A tyrosine, directly followed by a second one, sits in a helix of this target, a PadR-type transcription regulator N-terminal domain protein from Listeria. The binder was a 67-residue miniprotein. All structures and binding outcomes here were predicted, and none was measured.

Target: MSLKLVILGVLDRHNVHPYDIKRFLKRYKWDYLFQISDAKIYYAFESLEKGGFVEVSEVVENEKTPTKTIYQITEAGRAQIEKELEKVLKKDVHSFKLIYPALLFFNYAEKERLLQLLDERRQRIEKELHQSFEENKHPEGSITAYITQNAIQHLTIDLEWLTSLYQKIQNDELKPQVTYDIEQFFAN

Starting binder: EDPEEELDELLKELREAGPSEDDAWRLFVKFLKKFFGDEDFFDDDDDDEEVEEFLRRFENFIEEYLR

In silico complex, binder last:
Amino acid sequence: MSLKLVILGVLDRHNVHPYDIKRFLKRYKWDYLFQISDAKIYYAFESLEKGGFVEVSEVVENEKTPTKTIYQITEAGRAQIEKELEKVLKKDVHSFKLIYPALLFFNYAEKERLLQLLDERRQRIEKELHQSFEENKHPEGSITAYITQNAIQHLTIDLEWLTSLYQKIQNDELKPQVTYDIEQFFAN
Amino acid sequence: EDPEEELDELLKELREAGPSEDDAWRLFVKFLKKFFGDEDFFDDDDDDEEVEEFLRRFENFIEEYLR
Repeated sequence: MSLKLVILGVLDRHNVHPYDIKRFLKRYKWDYLFQISDAKIYYAFESLEKGGFVEVSEVVENEKTPTKTIYQITEAGRAQIEKELEKVLKKDVHSFKLIYPALLFFNYAEKERLLQLLDERRQRIEKELHQSFEENKHPEGSITAYITQNAIQHLTIDLEWLTSLYQKIQNDELKPQVTYDIEQFFAN
Repeated sequence: EDPEEELDELLKELREAGPSEDDAWRLFVKFLKKFFGDEDFFDDDDDDEEVEEFLRRFENFIEEYLR
């Protein structure tokens, strides 16, 4: 999953401690599905800070609670969101549905650029499907043929879904609900 | 030099100093960058078994001594 993208997208709406990112991911069970550890989250914040994309906003020191470092996004960090989204959409089509968390932030990419990236991904899936059909000459009833058929079904479903997604974005039929979700999740 | 020895020393120093969990994580991340120099932890392409072992040791330390 593109943890940098999720961190930047959350910070565009609300200043947070690294633990708050883990809480947000748990809303979608993505911390489990993508095996996001505390180490990966702290590593992400350090890398984003080194790149100038986030910075410390506040350090909260309380007698009975652990010290908390609150981060904020920078102007460069806001500009980086679209670049992180592009990076995710260019990833391999067999990777663990990595694009789903990133698509929460689809509105941070310019519409025509987003449509181009989605079309390029569809073309990569089409190429993979064509190659799989040409190469699927395993004996009937073999485990290899059965595994290949499953892979073809997954790619077929993904292609159909991306085609629908493309059309919905093209026609302005999707709301970027994530902005509301972030504000409601961290309102307290 | 030897990352295992340096982690042992880091954990000993953290135990004695008793820092916040945030500060301990930041020091550990700097340790990882020193020896592995790899920003690929955000990518799902490759998980280094040696890095995962150091991560597990550090997470156990946090749970045992800082929580």

Each step changed the binder and was compared with the template, the best design up to that point.

## Step 1: V29L

V29L enlarged a valine in the binder's second helix, which had no assignable contacts because the starting design lacked a reliable pose. Computed binding went down. The pose stayed uncertain, leaving no structural explanation, and the change was dropped.

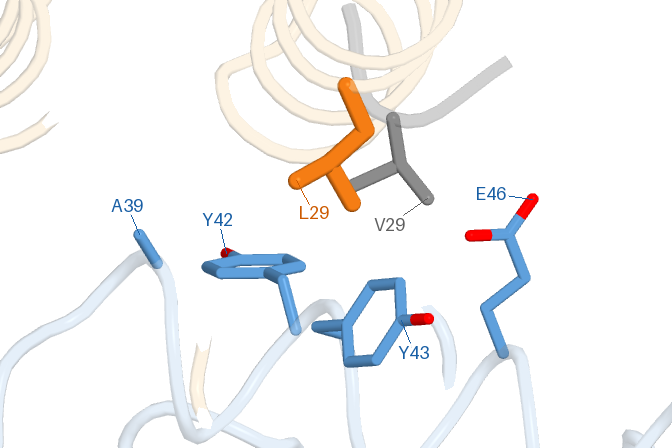
V29L near target Ala39, Tyr42, Tyr43 and Glu46, with the old side chain gray, the new one orange and target residues blue. Only one of the repeated predictions is pictured each time, with dashes for its possible hydrogen bonds; only those that persist from model to model count as bonds in the text.

## Step 2: K33Y

K33Y replaced a lysine in the same helix, likewise without known partners. The variant scored above the template and replaced it. A defined pose emerged, with Tyr33 against target Tyr43, Glu46, Ser47 and Lys50. The ring probably offered a broad packing surface, whereas lysine might have been repelled by Lys50.

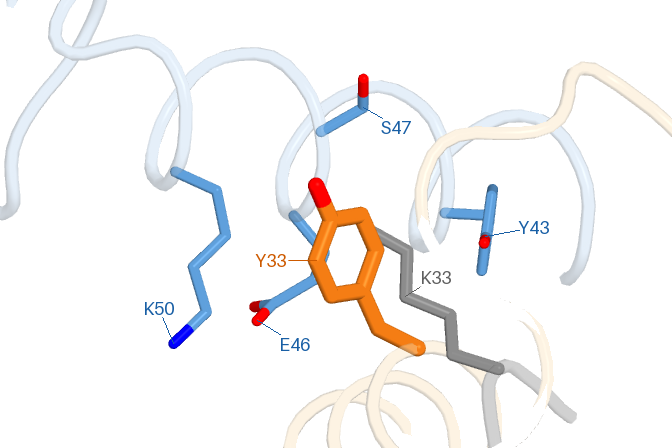
K33Y with target Tyr43, Glu46, Ser47 and Lys50.

## Step 3: W25Y

W25Y shrank an aromatic residue resting on target Asp38, Ala39 and Tyr42. The change was computed to be unfavorable and was discarded. Tyrosine kept the same partners, but contacts shifted elsewhere: binder Arg26 gained a salt bridge to target Glu49, while binder Lys30 lost its bridge to Glu46, and binder Asp22 and Arg26 lost contacts with Thr69. The helix may have seated less well.

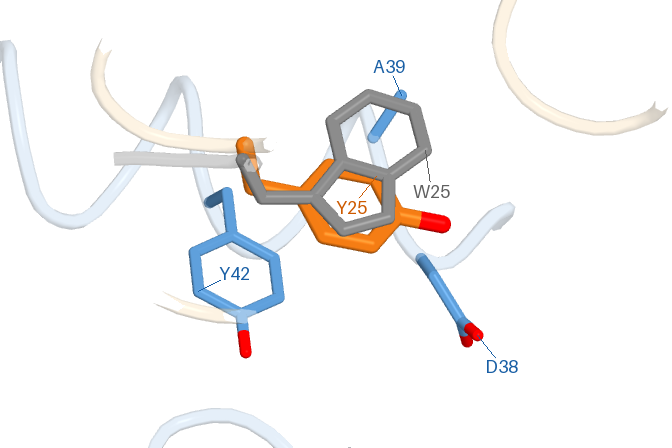
W25Y with target Asp38, Ala39 and Tyr42.

## Step 4: K30Y

K30Y removed the lysine that formed a salt bridge with target Glu46. Computed binding fell sharply, and the template stood. No reliable pose remained, suggesting that a bulky neutral ring was a poor substitute for a flexible positive side chain here.

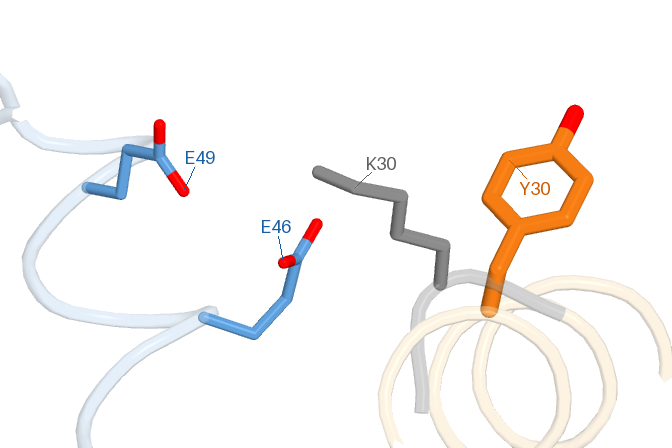
K30Y with target Glu46 and Glu49.

## Step 5: V29A

V29A trimmed the valine, now lying against target Tyr42, Tyr43 and Glu46. This was expected to enhance affinity and was carried forward. Alanine touched only Tyr42, and binder Lys30 gained packing against Glu46. With leucine having fared poorly earlier, a small side chain seemed best, perhaps because it let the helices settle closer.

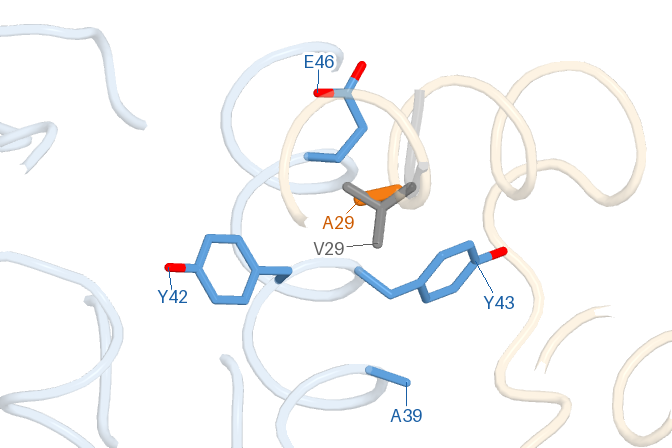
V29A with target Ala39, Tyr42, Tyr43 and Glu46.

## Step 6: V51M

V51M lengthened a third-helix residue that had no persistent target contact. Computed binding was essentially unchanged, so the template stayed. Methionine did not engage the target either.

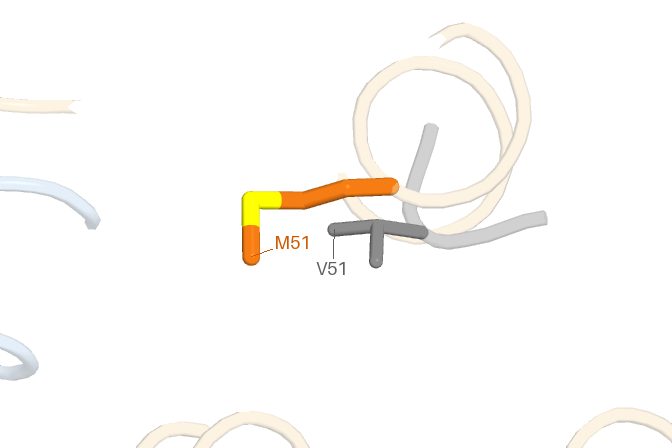
V51M, with no target residue near enough to be drawn.

## Step 7: R26Q

R26Q replaced an arginine that lay against target Tyr42 and Thr69 and hydrogen-bonded to Tyr71. The variant ranked worse and was set aside. Glutamine kept Tyr42 and hydrogen-bonded to Thr69, but lost Tyr71, while binder Asp22 lost its bond to the Thr69 backbone. Arginine's reach probably mattered.

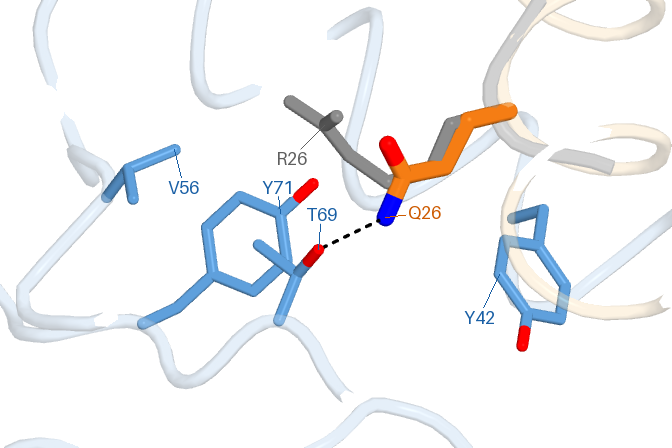
R26Q with target Tyr42, Val56, Thr69 and Tyr71.

## Step 8: W25Y

W25Y was tried again, now alongside Ala29, with the tryptophan still on target Asp38, Ala39 and Tyr42. This time computed binding went up, and the variant became the template. Tyrosine held the same partners, while binder Phe28 gained contact with target Ala39, and binder Glu52 and Leu55 engaged Lys40 through a salt bridge and packing, respectively. Only position 29 differed from step 3, so the smaller ring apparently paid off once that nearby residue had also shrunk.

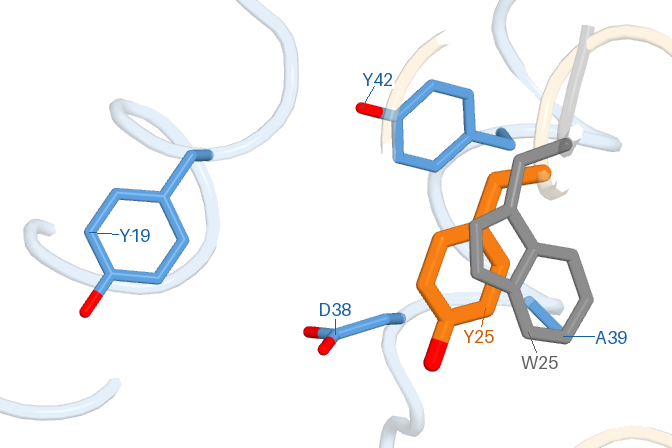
W25Y with target Tyr19, Asp38, Ala39 and Tyr42.

## Step 9: R26N/F36W/F42Y/R67Y

Before R26N/F36W/F42Y/R67Y, binder Arg26 contacted target Tyr42, Thr69 and Tyr71, Phe36 grazed Tyr43, Phe42 lay on Lys40 and Tyr43, and Arg67 paired with Asp38. The set scored below the template and was dropped. The new aromatics at 36 and 42 kept the old contacts, but Asn26 retained only target Tyr42, and Tyr67 lost the salt bridge. Losing the arginines was a plausible cause, though neither was isolated here.

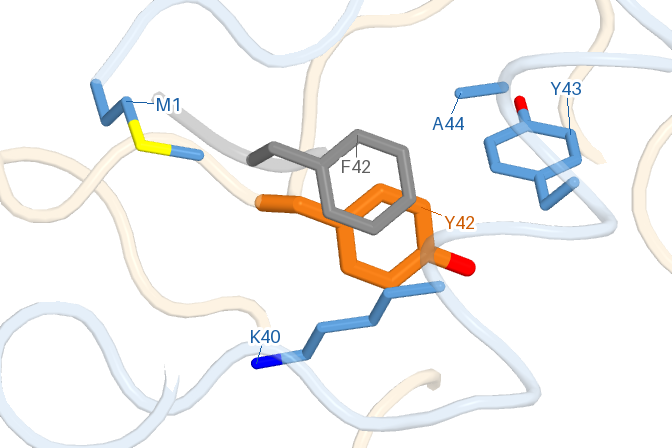
F42Y with target Met1, Lys40, Tyr43 and Ala44.

## Step 10: Y33H/F42L/D43W/L55Y

Y33H/F42L/D43W/L55Y altered binder Tyr33, on the patch from target Tyr43 to Lys50; Phe42, on Lys40 and Tyr43; Asp43, paired with Lys91; and Leu55, on Ala39 and Lys40. The combination was expected to reduce affinity greatly and was not kept. His33 and Tyr55 retained their partners, but Leu42 disengaged, and Trp43 traded the salt bridge for contact with target Met1. The binder's loop may have lost its hold, although no single change could be blamed.

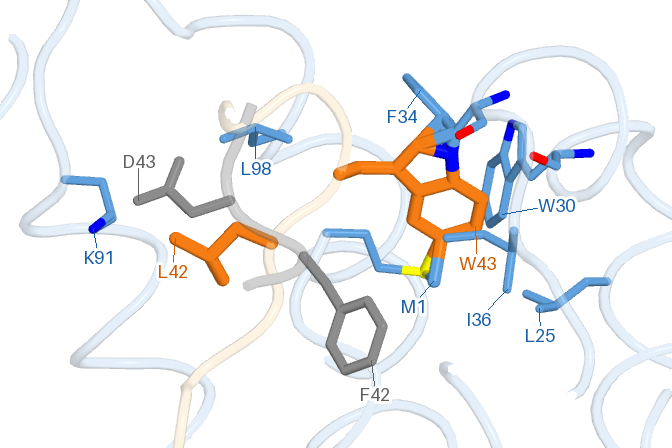
D43W and F42L, the old binder overlaid on the new pose, with target Met1, Phe34, Ile36, Lys91 and Leu98 among the residues drawn.

## Step 11: K30R

K30R exchanged the lysine that lay against target Glu46 and formed a salt bridge with it. The variant ranked about level, and lysine stayed. Arginine kept the packing without the bridge, so that particular ion pair appeared dispensable when a long positive side chain remained.

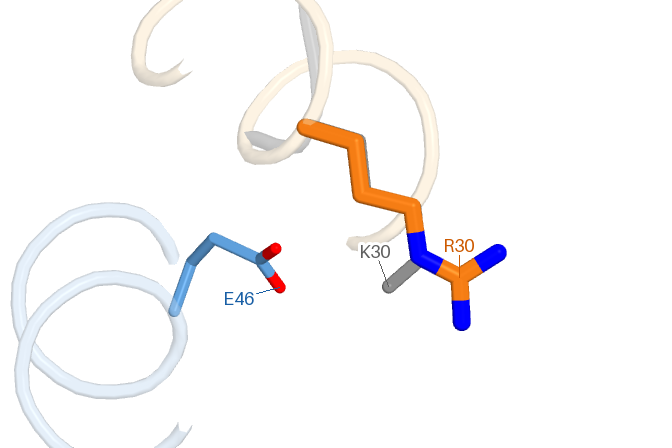
K30R with target Glu46.

## Step 12: P3R

P3R changed a first-helix proline with no lasting target contact. Predicted affinity hardly moved, and the template was retained. Arginine found no partner either.

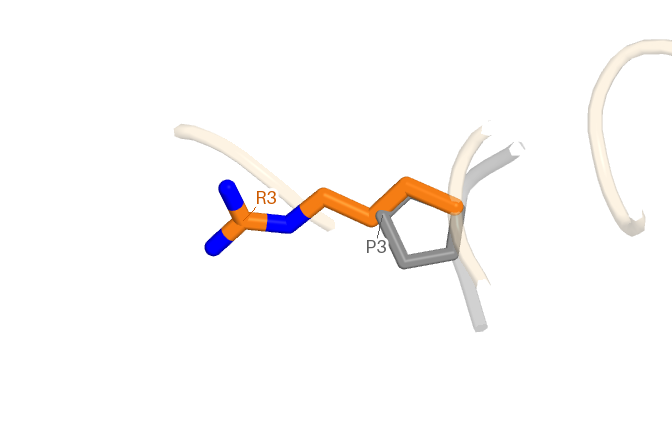
P3R, with no target residue close enough to be shown.

## Step 13: D23E/D43G/D45E/E52R

D23E/D43G/D45E/E52R altered a set of acidic binder residues. Asp23 and Asp45 brushed target Thr67 and Lys91, respectively, while Asp43 formed a salt bridge with Lys91 and Glu52 with Lys40. The result was computed to be neutral and was not adopted. Both bridges vanished, Glu45 and Arg52 had no steady partners, and Glu23 and Gly43 made only glancing contacts. These ion pairs may have contributed little, as is common where water competes for charges.

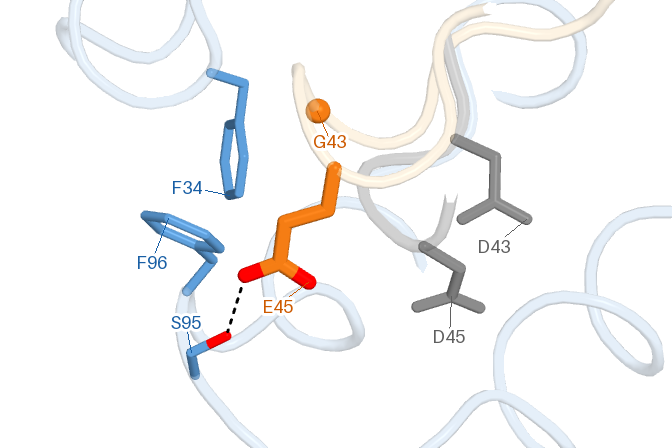
D43G and D45E, the old binder overlaid on the new pose, with target Phe34, Ser95 and Phe96.

## Step 14: F42Y/V51M/L55I/R57I

In F42Y/V51M/L55I/R57I, binder Phe42 had rested on target Lys40 and Tyr43, and Leu55 on Ala39 and Lys40, while Val51 and Arg57 had no steady partners. The set was computed to be favorable and became the template.

Binder Tyr42 moved to target Met1 and Lys91, Met51 reached Tyr43, Ile55 kept leucine's partners, and Ile57 stayed uninvolved. Binder Phe41 gained packing on target Leu3 and a backbone-to-backbone hydrogen bond with Met1, and the backbone of binder Glu39 bonded to Tyr43. A better-seated loop was the likely reason, but the credit belonged to the group: V51M alone had been neutral, and F42Y had appeared in an unfavorable set.

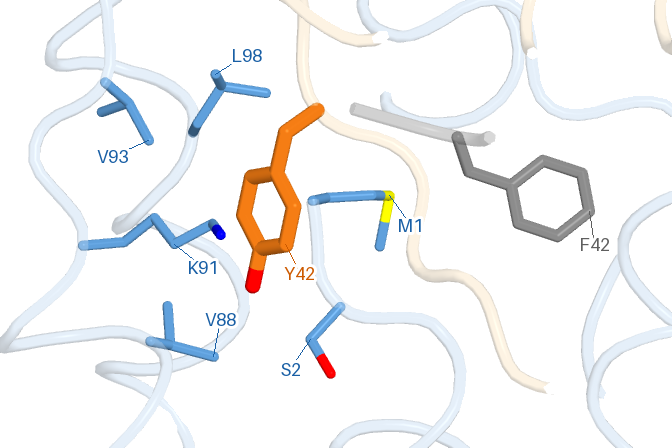
F42Y, the old binder overlaid on the new pose, with target Met1, Ser2, Val88, Lys91, Val93 and Leu98.

## Step 15: F28V/D38R/E59D/R67K

F28V/D38R/E59D/R67K changed binder Phe28, on target Ala39; Asp38, paired with Lys4; Glu59, bonded to the Ala39 backbone; and Arg67, barely reaching target Asp38. Computed binding declined, and the set was discarded. Asp59 added a hydrogen bond to target Ser37, but Val28 only skimmed Ala39, and Arg38 and Lys67 had no partners. The pose shifted, and the binder's loop lost its backbone bonds to Tyr43. Reduced packing and the charge reversal near Lys4 could each have contributed.

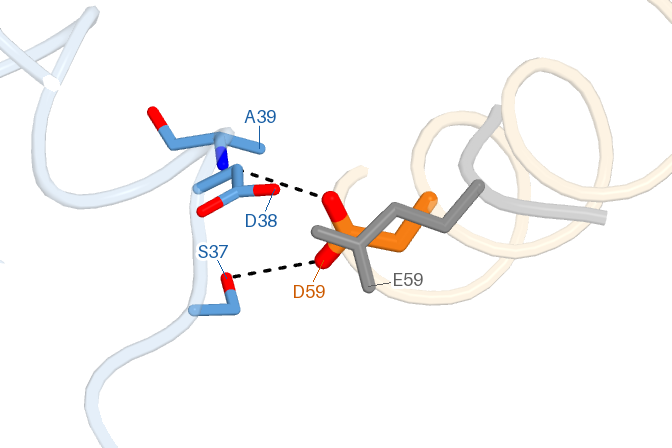
E59D with target Ser37, Asp38 and Ala39.

## Step 16: L32Y

L32Y put a ring in place of a leucine lying against target Tyr43. The variant ranked worse, so leucine stayed. Tyrosine still touched Tyr43, but despite some new contacts elsewhere, binder Met51 lost Tyr43 and Phe41 lost Leu3. The extra bulk probably displaced neighbors.

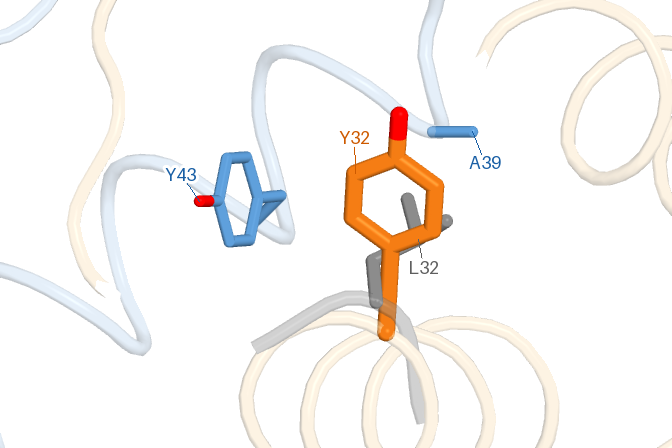
L32Y with target Ala39 and Tyr43.

## Step 17: D22N

D22N neutralized an aspartate that touched target His17 and Lys68 and hydrogen-bonded to Tyr42 and to both the side chain and backbone of Thr69. It scored about even with the template, which was kept. Asparagine preserved the hydrogen bonds and exchanged His17 for Thr67, suggesting that polar geometry mattered more than charge.

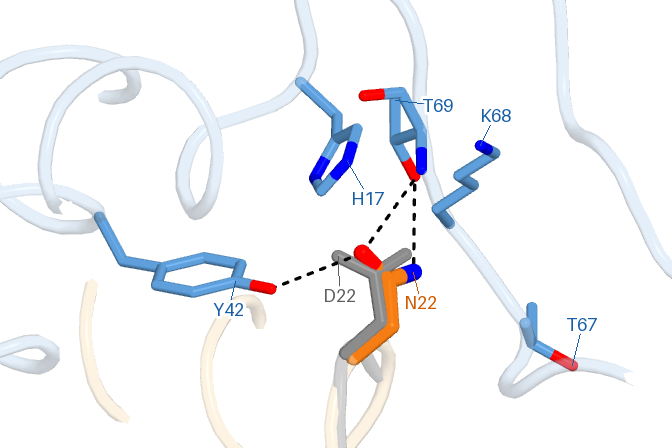
D22N with target His17, Tyr42, Thr67, Lys68 and Thr69.

## What the target favors

The best design came from step 14 and carried W25Y/V29A/K33Y/F42Y/V51M/L55I/R57I. It ranked far better than the start, with a confidently predicted interface.

Final binder: EDPEEELDELLKELREAGPSEDDAYRLFAKFLYKFFGDEDFYDDDDDDEEMEEFIRIFENFIEEYLR

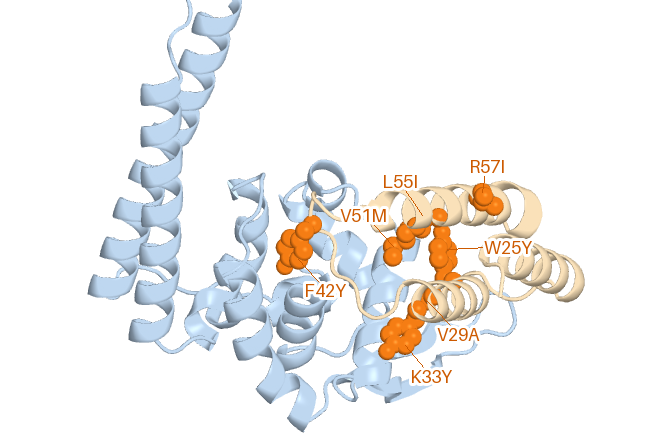
The final complex, with the target pale blue, the binder pale orange and side chains differing from the start as orange spheres.

The predictions favored a binder helix laid across target Tyr42 and Tyr43, with tyrosine at binder position 33, alanine at 29 and, given that alanine, tyrosine at 25. Toward target Thr69 and Tyr71, they favored a short hydrogen-bonding residue at 22 and arginine at 26. Facing Glu46, position 30 accepted lysine or arginine.

Around this core, the preferred design placed binder Phe28 and Ile55 on target Ala39, and Leu32 and Met51 on Tyr43. Its loop offered backbone hydrogen bonds to Tyr43 and Met1, with aromatic rings at 41 and 42 meeting the target's N-terminus.

The predictions argued against extra bulk at binder positions 29 and 32, tyrosine at 30 and shorter side chains at 26. They gave little reason to pursue the salt bridges to target Lys40 and Lys91.